# Mutations at a nanobody's interface with thioredoxin

The target is thioredoxin: MSNAKDVTDASFSTDVLAADKPVIVDFWAEWCGPCRKLGPILDEISVEYGEKVNVVKVNVDDNPAIAAQYGITSIPAVYLFQGGEVKSTVIGARPKQFFEKEFADVLS

The starting nanobody, numbered sequentially rather than by an antibody scheme: QLQLVESGGGLVQAGGSLRLSCTASGSYDYEGWFRQGPGKEREFVAVIDVDDGITYYVDSVKGRFTISRDNAKNTLYLQMNSLKSEDTAVYYCAAIREDIAVTIYWGKGTRVTVSS

Co-folded model of the target and the binder:
């Protein structure tokens, strides 16, 4: 189970769009097996890079408005937000090193 | 070749019941029902893990809807009881394969209208 903060349709603007640091957003669902495998990986990133990024999660079954707004059609989907804009997207449960490479601009 | 065929939709009075069914060709990790009400986004209703039978429901249908599967017939069901007008929607059967991400395959939908 991921320790990332749960973000909802109501809190997304404050926690993601208005955030001072870049935000890694994990779009997931409880029934989704690869989503559960990804949680610990993003928790490691949150601990290691917490001075540089926030990591949060959005349950797409509970928050269909945000999922529709960003066109989430496959989960897990990991979106990097910076300055209120999507800067990068990753689909699927990838190894930690994949995210470190893909998000290097904000993690280094 | 994937085909998802839903049936069982129709017009029903509030408080009534309907049973939707769906047949799917192929092998999947999950099967489920989603719905799209007038002017709304498609939303999750229920999913069943094909292997272990664990079920997941959206809160608004818990206690009223039951998802089940007849493995011998390769048929997915949604028993909908105590129907409300807000349950009016097109109901889509979904077949779901998982790899590093899930892929959802959709049926054509079956319309359910709940009248007051």
């Amino acid at each position: 189970m991921s320790n990332a903060k749960d973000v909802t349709d109501a809190s997304f603007s404050t926690d993601v769009l208005a955030a001072d640091k870049p935000v890694i957003v994990d779009f997931w669902a409880e029934w989704c097996g690869p989503c559960r495998k990804l949680g610990p990986i993003l928790d490691e990133i949150s601990v290691e890079y917490g001075e540089k990024v926030n990591v949060v999660k959005v349950n797409v079954d509970d928050n269909p408005a945000i999922a529709a707004q960003y066109g989430i059609t496959s989960i897990p989907a990991v979106y990097l937000f910076q300055g209120g804009e999507v800067k990068s997207t990753v689909i699927g449960a990838r190894p930690k090193q994949f995210f470190e490479k893909e998000f290097a601009d904000v993690l280094s | 070749q994937l085909q998802l065929v839903e049936s069982g939709g129709g017009l029903v009075q509030a408080g009534g019941s309907l049973r939707l069914s769906c047949t799917a060709s192929g092998s999947y990790d999950y099967e489920g029902w989603f719905r799209q009400g007038p002017g709304k986004e498609r939303e999750f209703v229920a999913v069943i893990d094909v292997d272990d039978g664990i079920t997941y429901y959206v809160d608004s249908v818990k206690g009223r809807f039951t998802i089940s599967r007849d493995n011998a017939k390769n048929t997915l069901y949604l028993q909908m009881n105590s129907l409300k007008s807000e349950d009016t929607a097109v109901y889509y059967c979904a077949a779901i394969r998982e790899d590093i991400a899930v892929t959802i395959y959709w049926g054509k939908g079956t319309r359910v209208t709940v009248s007051s």

All structures and binding effects here are computed by a model, not measured.

## Around the target's Trp31

Round 1. What happens when the binder takes Asp51Ala and Tyr56Trp?

Result: The pair is predicted to be beneficial and becomes the baseline, the design on which further mutations are made. Position 51 has no lasting target contact in either form. Trp56, like the tyrosine, lies against the target's Glu30 and Trp31, and its larger ring may cover them better, though this round cannot separate the two mutations.

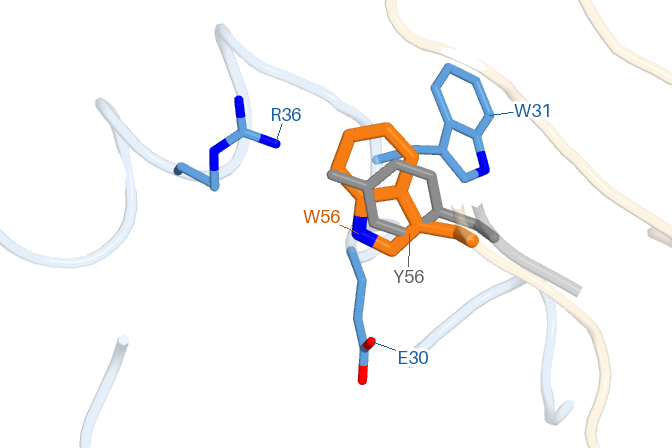
Tyr56Trp, with the old side chain gray, the new one orange, and the target's Glu30, Trp31 and Arg36 blue. These views use one predicted model apiece and draw its polar contacts as dashes; the text counts only contacts that most of the models share.

Round 2. How do Tyr30Asp and Ile54Arg fare together?

Result: Predicted affinity is higher, and both join the baseline. Tyr30 rests on the target's Trp31 and hydrogen-bonds to the backbone of Trp31 and Gly33, whereas Asp30 only grazes Trp31. Position 54, previously without a steady contact, now holds a positive charge near the target's Arg36. Neither change explains the gain, although a new hydrogen bond from the binder's Glu98 to the target's Gly33 backbone may contribute.

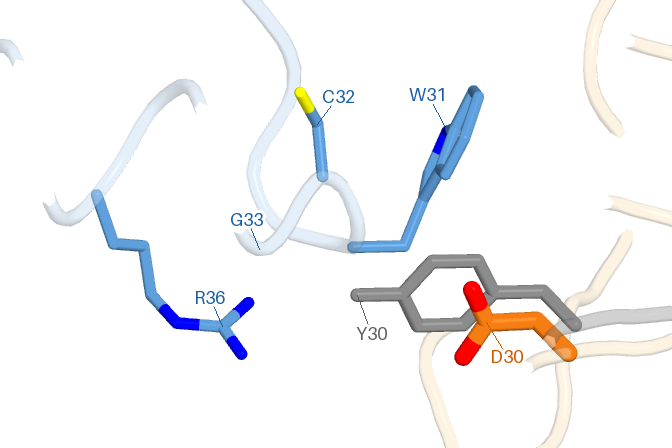
Tyr30Asp beside the target's Trp31, Cys32, Gly33 and Arg36.

## The binder's CDR3 loop and its surroundings

Round 3. What is the effect of Asp99Ser with Val102Ile?

Result: The combination is predicted to be neutral, so the baseline stays. Either residue at 99 just brushes the target's Pro34. Ile102 keeps valine's backbone hydrogen bonds to the target's Ser74 and Ile75 and its contacts with Trp31, Pro34 and Ile75, losing the one with Cys32. The site appears to tolerate a slightly larger side chain that branches like valine.

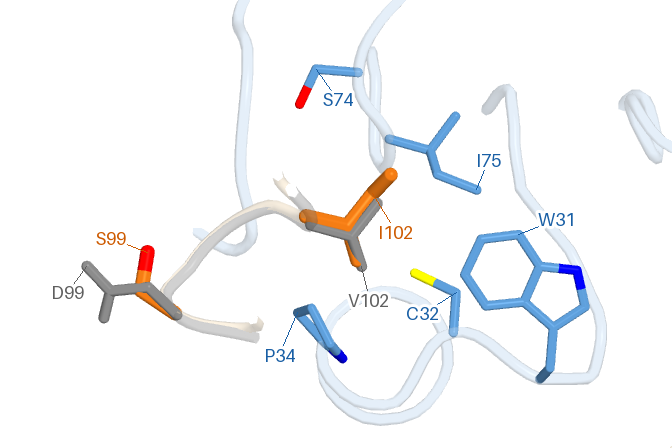
Val102Ile and Asp99Ser with the target's Trp31, Cys32, Pro34, Ser74 and Ile75.

Round 4. What does Val102Lys do?

Result: It scores far below the baseline and is dropped. The model cannot place this variant reliably, so its contacts are unknown. Valine sits among the target's largely nonpolar Trp31, Cys32, Pro34 and Ile75, where a long, charged side chain would probably be costly to bury.

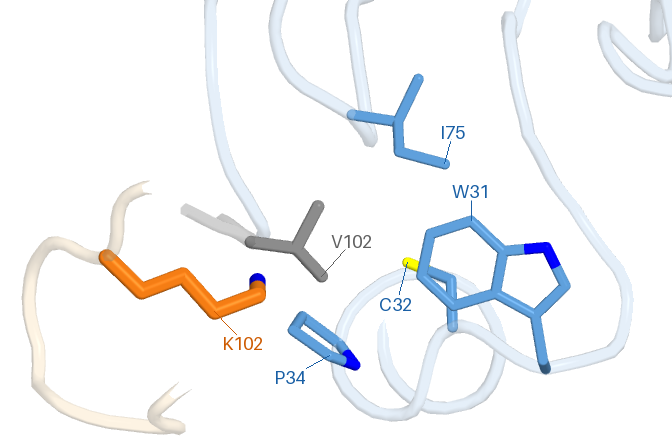
Val102Lys laid onto the baseline's pose, among the target's Trp31, Cys32, Pro34 and Ile75.

Round 5. How does Asp99Glu compare with the baseline?

Result: It is predicted to weaken binding, and Asp99 stays. Glutamate keeps the charge and adds a methylene, and both residues make only glancing contact with the target's Pro34. The contacts do not explain the loss.

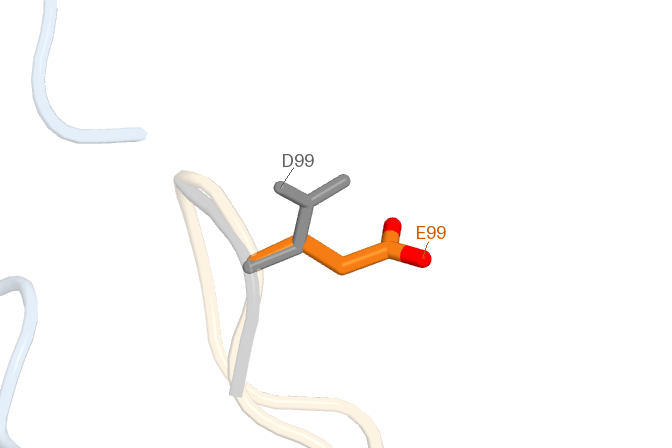
Asp99Glu, with no target residue near enough to be drawn.

Round 6. What follows from Ile96Leu with Val102Leu?

Result: Predicted affinity is lower, and neither is kept. Position 96 still meets the target's Trp31, as the binder's Phe34 now does too. Leu102 retains valine's nonpolar contacts and backbone pairing with the target's Ile75, but loses the hydrogen bond to Ser74. The binder's Glu98 also loses its bond to the target's Gly33. Leucine's different branching may shift the loop, though either mutation could be responsible.

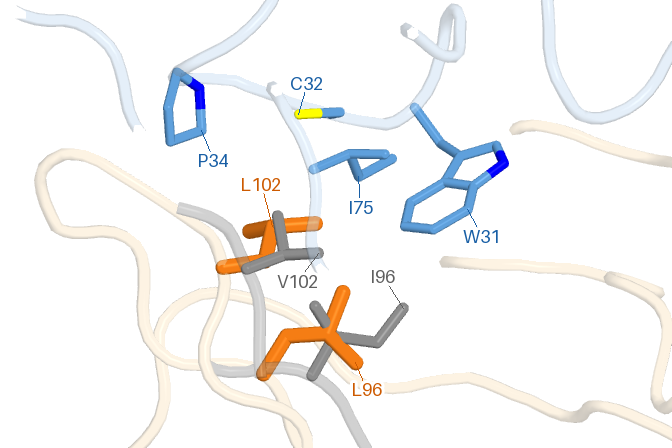
Val102Leu and Ile96Leu with the target's Trp31, Cys32, Pro34 and Ile75.

Round 7. Where do Val47Gln and Val102Phe leave the design?

Result: It scores far below the baseline, which is unchanged. No trustworthy bound structure emerges. Both valines contact the target's Trp31 in the baseline, so glutamine may bring an unsuitable polar group to that ring, while phenylalanine may overfill the space beside the target's Pro34 and Ile75.

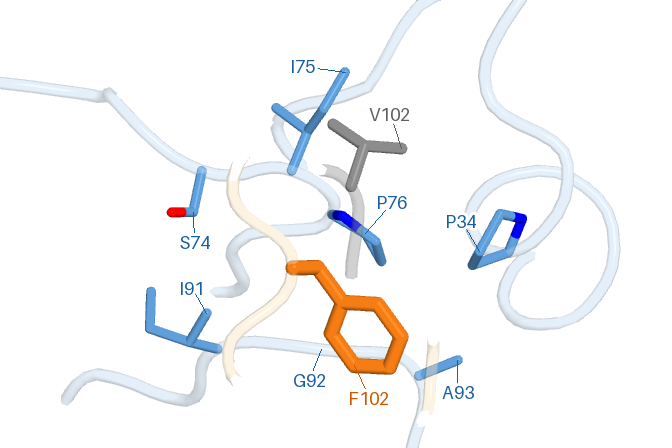
Val102Phe among target residues including Pro34, Ser74, Ile75 and Pro76.

Round 8. What about Ile96Arg with Ile100Glu?

Result: The pair is predicted to be strongly deleterious and is set aside. In the baseline, Ile96 leans on the target's Trp31, while Ile100 lies along the target's Gly92 and Arg94 and pairs its backbone with that of Ala93. The variant's placement is uncertain, but charges plausibly disrupt one or both of these contact patches, even with Arg94 as a possible partner for glutamate.

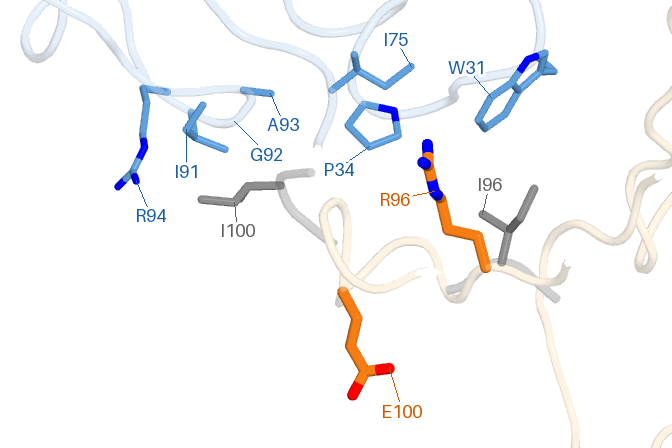
Ile100Glu and Ile96Arg laid onto the baseline's pose, near target residues including Trp31, Gly92, Ala93 and Arg94.

## Beside the target's Glu30 and Trp31

Round 9. What happens on restoring tyrosine with Trp56Tyr?

Result: The variant is less likely to bind, by the model, so Trp56 stays. Both rings contact the target's Glu30 and Trp31. This isolates one mutation from round 1 and shows that tryptophan is favored in its own right, perhaps for its broader surface.

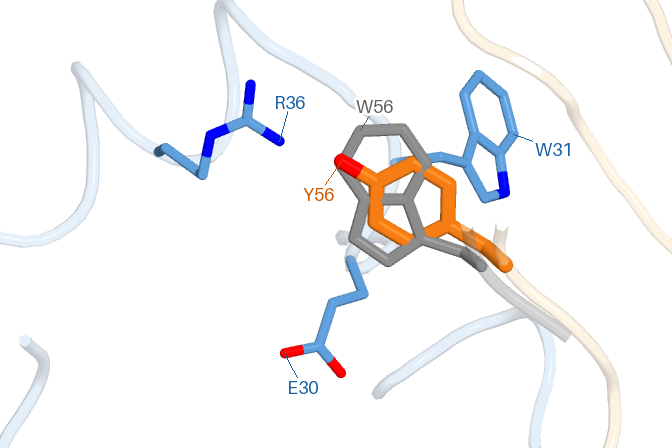
Trp56Tyr beside the target's Glu30, Trp31 and Arg36.

Round 10. How do Trp56Ser and Ala101Leu fare?

Result: Predicted affinity is much lower, and both are discarded. The model settles on no dependable arrangement. Serine removes the ring that covers the target's Glu30 and Trp31. Ala101 lightly touches the target's Pro34, Ser74, Ile75, Pro76, Ile91 and Gly92, an enclosure that leucine may crowd. The two effects cannot be separated here.

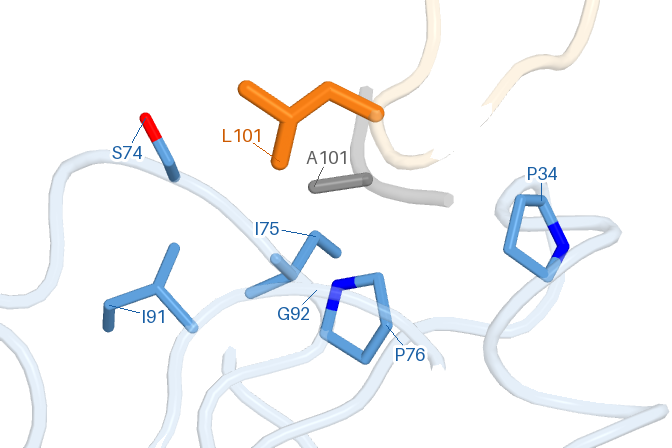
Ala101Leu with the target's Pro34, Ser74, Ile75, Pro76, Ile91 and Gly92.

Round 11. What is the effect of Trp56Phe?

Result: It scores below the baseline and is not kept. Phenylalanine still reaches the target's Glu30 and Trp31. Since a single ring falls short with or without a hydroxyl, the size or shape of tryptophan's indole probably matters.

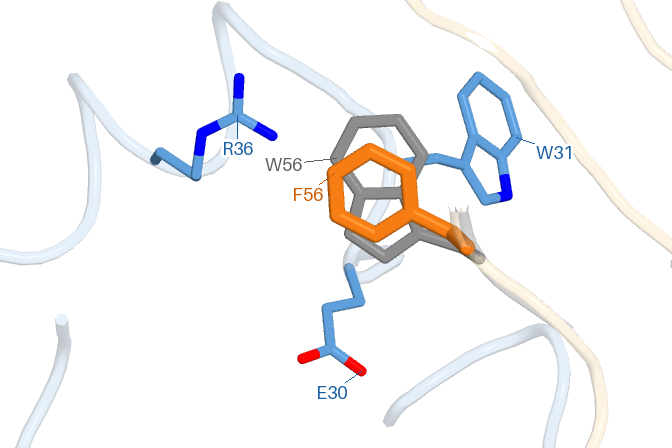
Trp56Phe beside the target's Glu30, Trp31 and Arg36.

Round 12. What does Ile104Met do?

Result: It is predicted to be neutral, and Ile104 remains. Isoleucine skims the target's Trp31, while the more flexible methionine settles against it. Fuller contact does not necessarily raise predicted affinity.

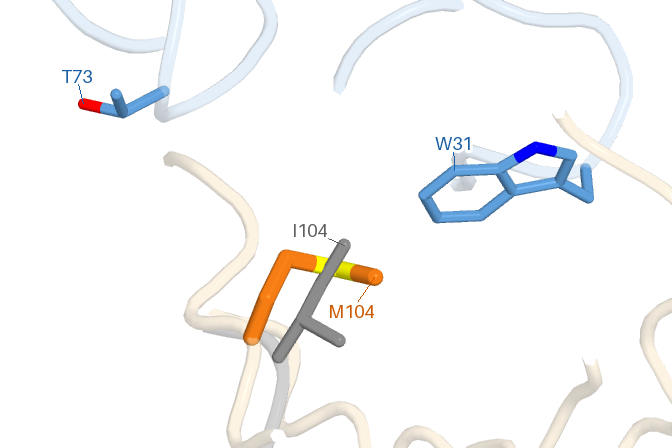
Ile104Met near the target's Trp31 and Thr73.

Round 13. How does the charge reversal Asp30Lys turn out?

Result: It is predicted to strengthen binding and enters the baseline. Where aspartate hardly reaches the target's Trp31, lysine lies against that residue and hydrogen-bonds to its backbone. A long aliphatic stem ending in a hydrogen-bond donor probably suits this spot, recovering some of the interactions that Tyr30 makes in the starting binder.

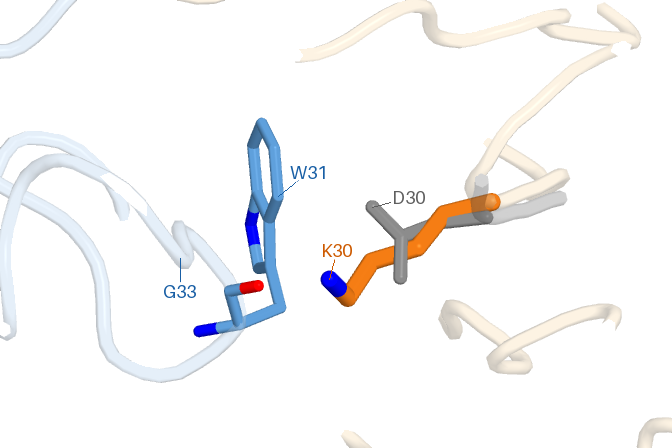
Asp30Lys beside the target's Trp31 and Gly33.

Round 14. What follows from Val47Phe?

Result: The mutation is predicted to be deleterious, so Val47 stays. Both side chains contact the target's Trp31, which leaves the loss unexplained by contacts alone. The phenyl ring may be too bulky for the space.

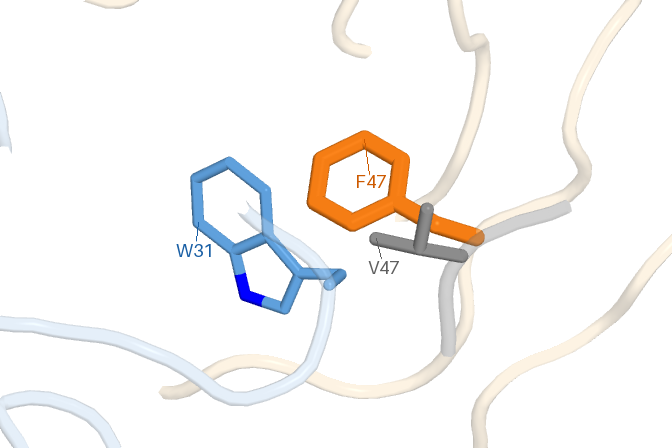
Val47Phe next to the target's Trp31.

## CDR3 along the target's Trp31, Pro34 and Arg94

Round 15. What happens with Glu98Arg and Ile100Tyr?

Result: The variant is far less likely to bind, by the model, and the baseline stands. Its bound position is too uncertain to read contacts from. Arginine may forfeit Glu98's hydrogen bond to the target's Gly33 and its contact with Pro34, while tyrosine may fit poorly against the target's Gly92 and Arg94. Either or both could matter.

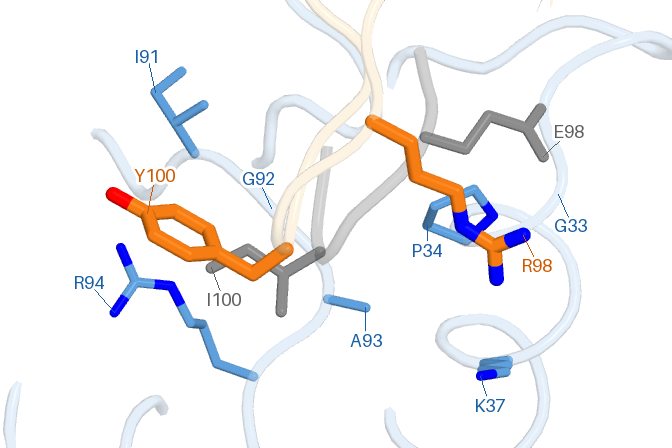
Ile100Tyr and Glu98Arg with target residues including Gly33, Pro34, Lys37, Gly92 and Arg94.

Round 16. How does Ile104Met fare now that the binder carries Lys30?

Result: It again scores about level with the baseline and is not adopted. Methionine once more turns a faint contact with the target's Trp31 into a closer one, and the binder's Glu41 now meets the target's Pro64, with no net predicted benefit.

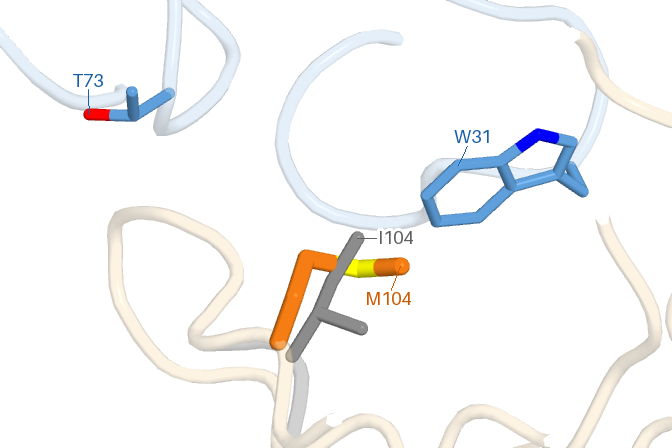
Ile104Met with the target's Trp31 and Thr73.

## The interface as a whole

The best design is the baseline from round 13, which scores far above the start and differs from it by Tyr30Lys, Asp51Ala, Ile54Arg and Tyr56Trp.

Its sequence: QLQLVESGGGLVQAGGSLRLSCTASGSYDKEGWFRQGPGKEREFVAVIDVADGRTWYVDSVKGRFTISRDNAKNTLYLQMNSLKSEDTAVYYCAAIREDIAVTIYWGKGTRVTVSS

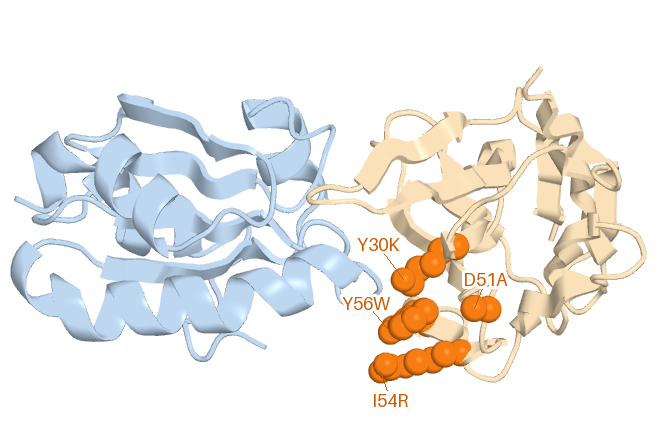
The final complex, with the target pale blue, the binder pale orange, and side chains that differ from the start as orange spheres.

The predictions favor a binder that surrounds the target's Trp31, using Lys30, Phe44, Val47, Trp56, Ile96 and Val102. Single mutations support tryptophan over smaller aromatics at 56, lysine over aspartate at 30, valine over phenylalanine at 47 and, without an evident structural reason, aspartate over glutamate at 99. The binder's Ala51 and Arg54 are never tested alone, so their value is unknown.

The predictions also favor a CDR3 that hydrogen-bonds along the target: Glu98 to the target's Gly33, Ile100 to its Ala93, and Val102 to its Ser74 and Ile75. Position 102 suits a compact, beta-branched, nonpolar side chain, and lysine there is the clearest thing to avoid. With less certainty, because the evidence comes from paired mutations, the model favors keeping 96 and 100 aliphatic, 98 acidic and 101 small, and avoiding added charge or bulk where this loop meets thioredoxin.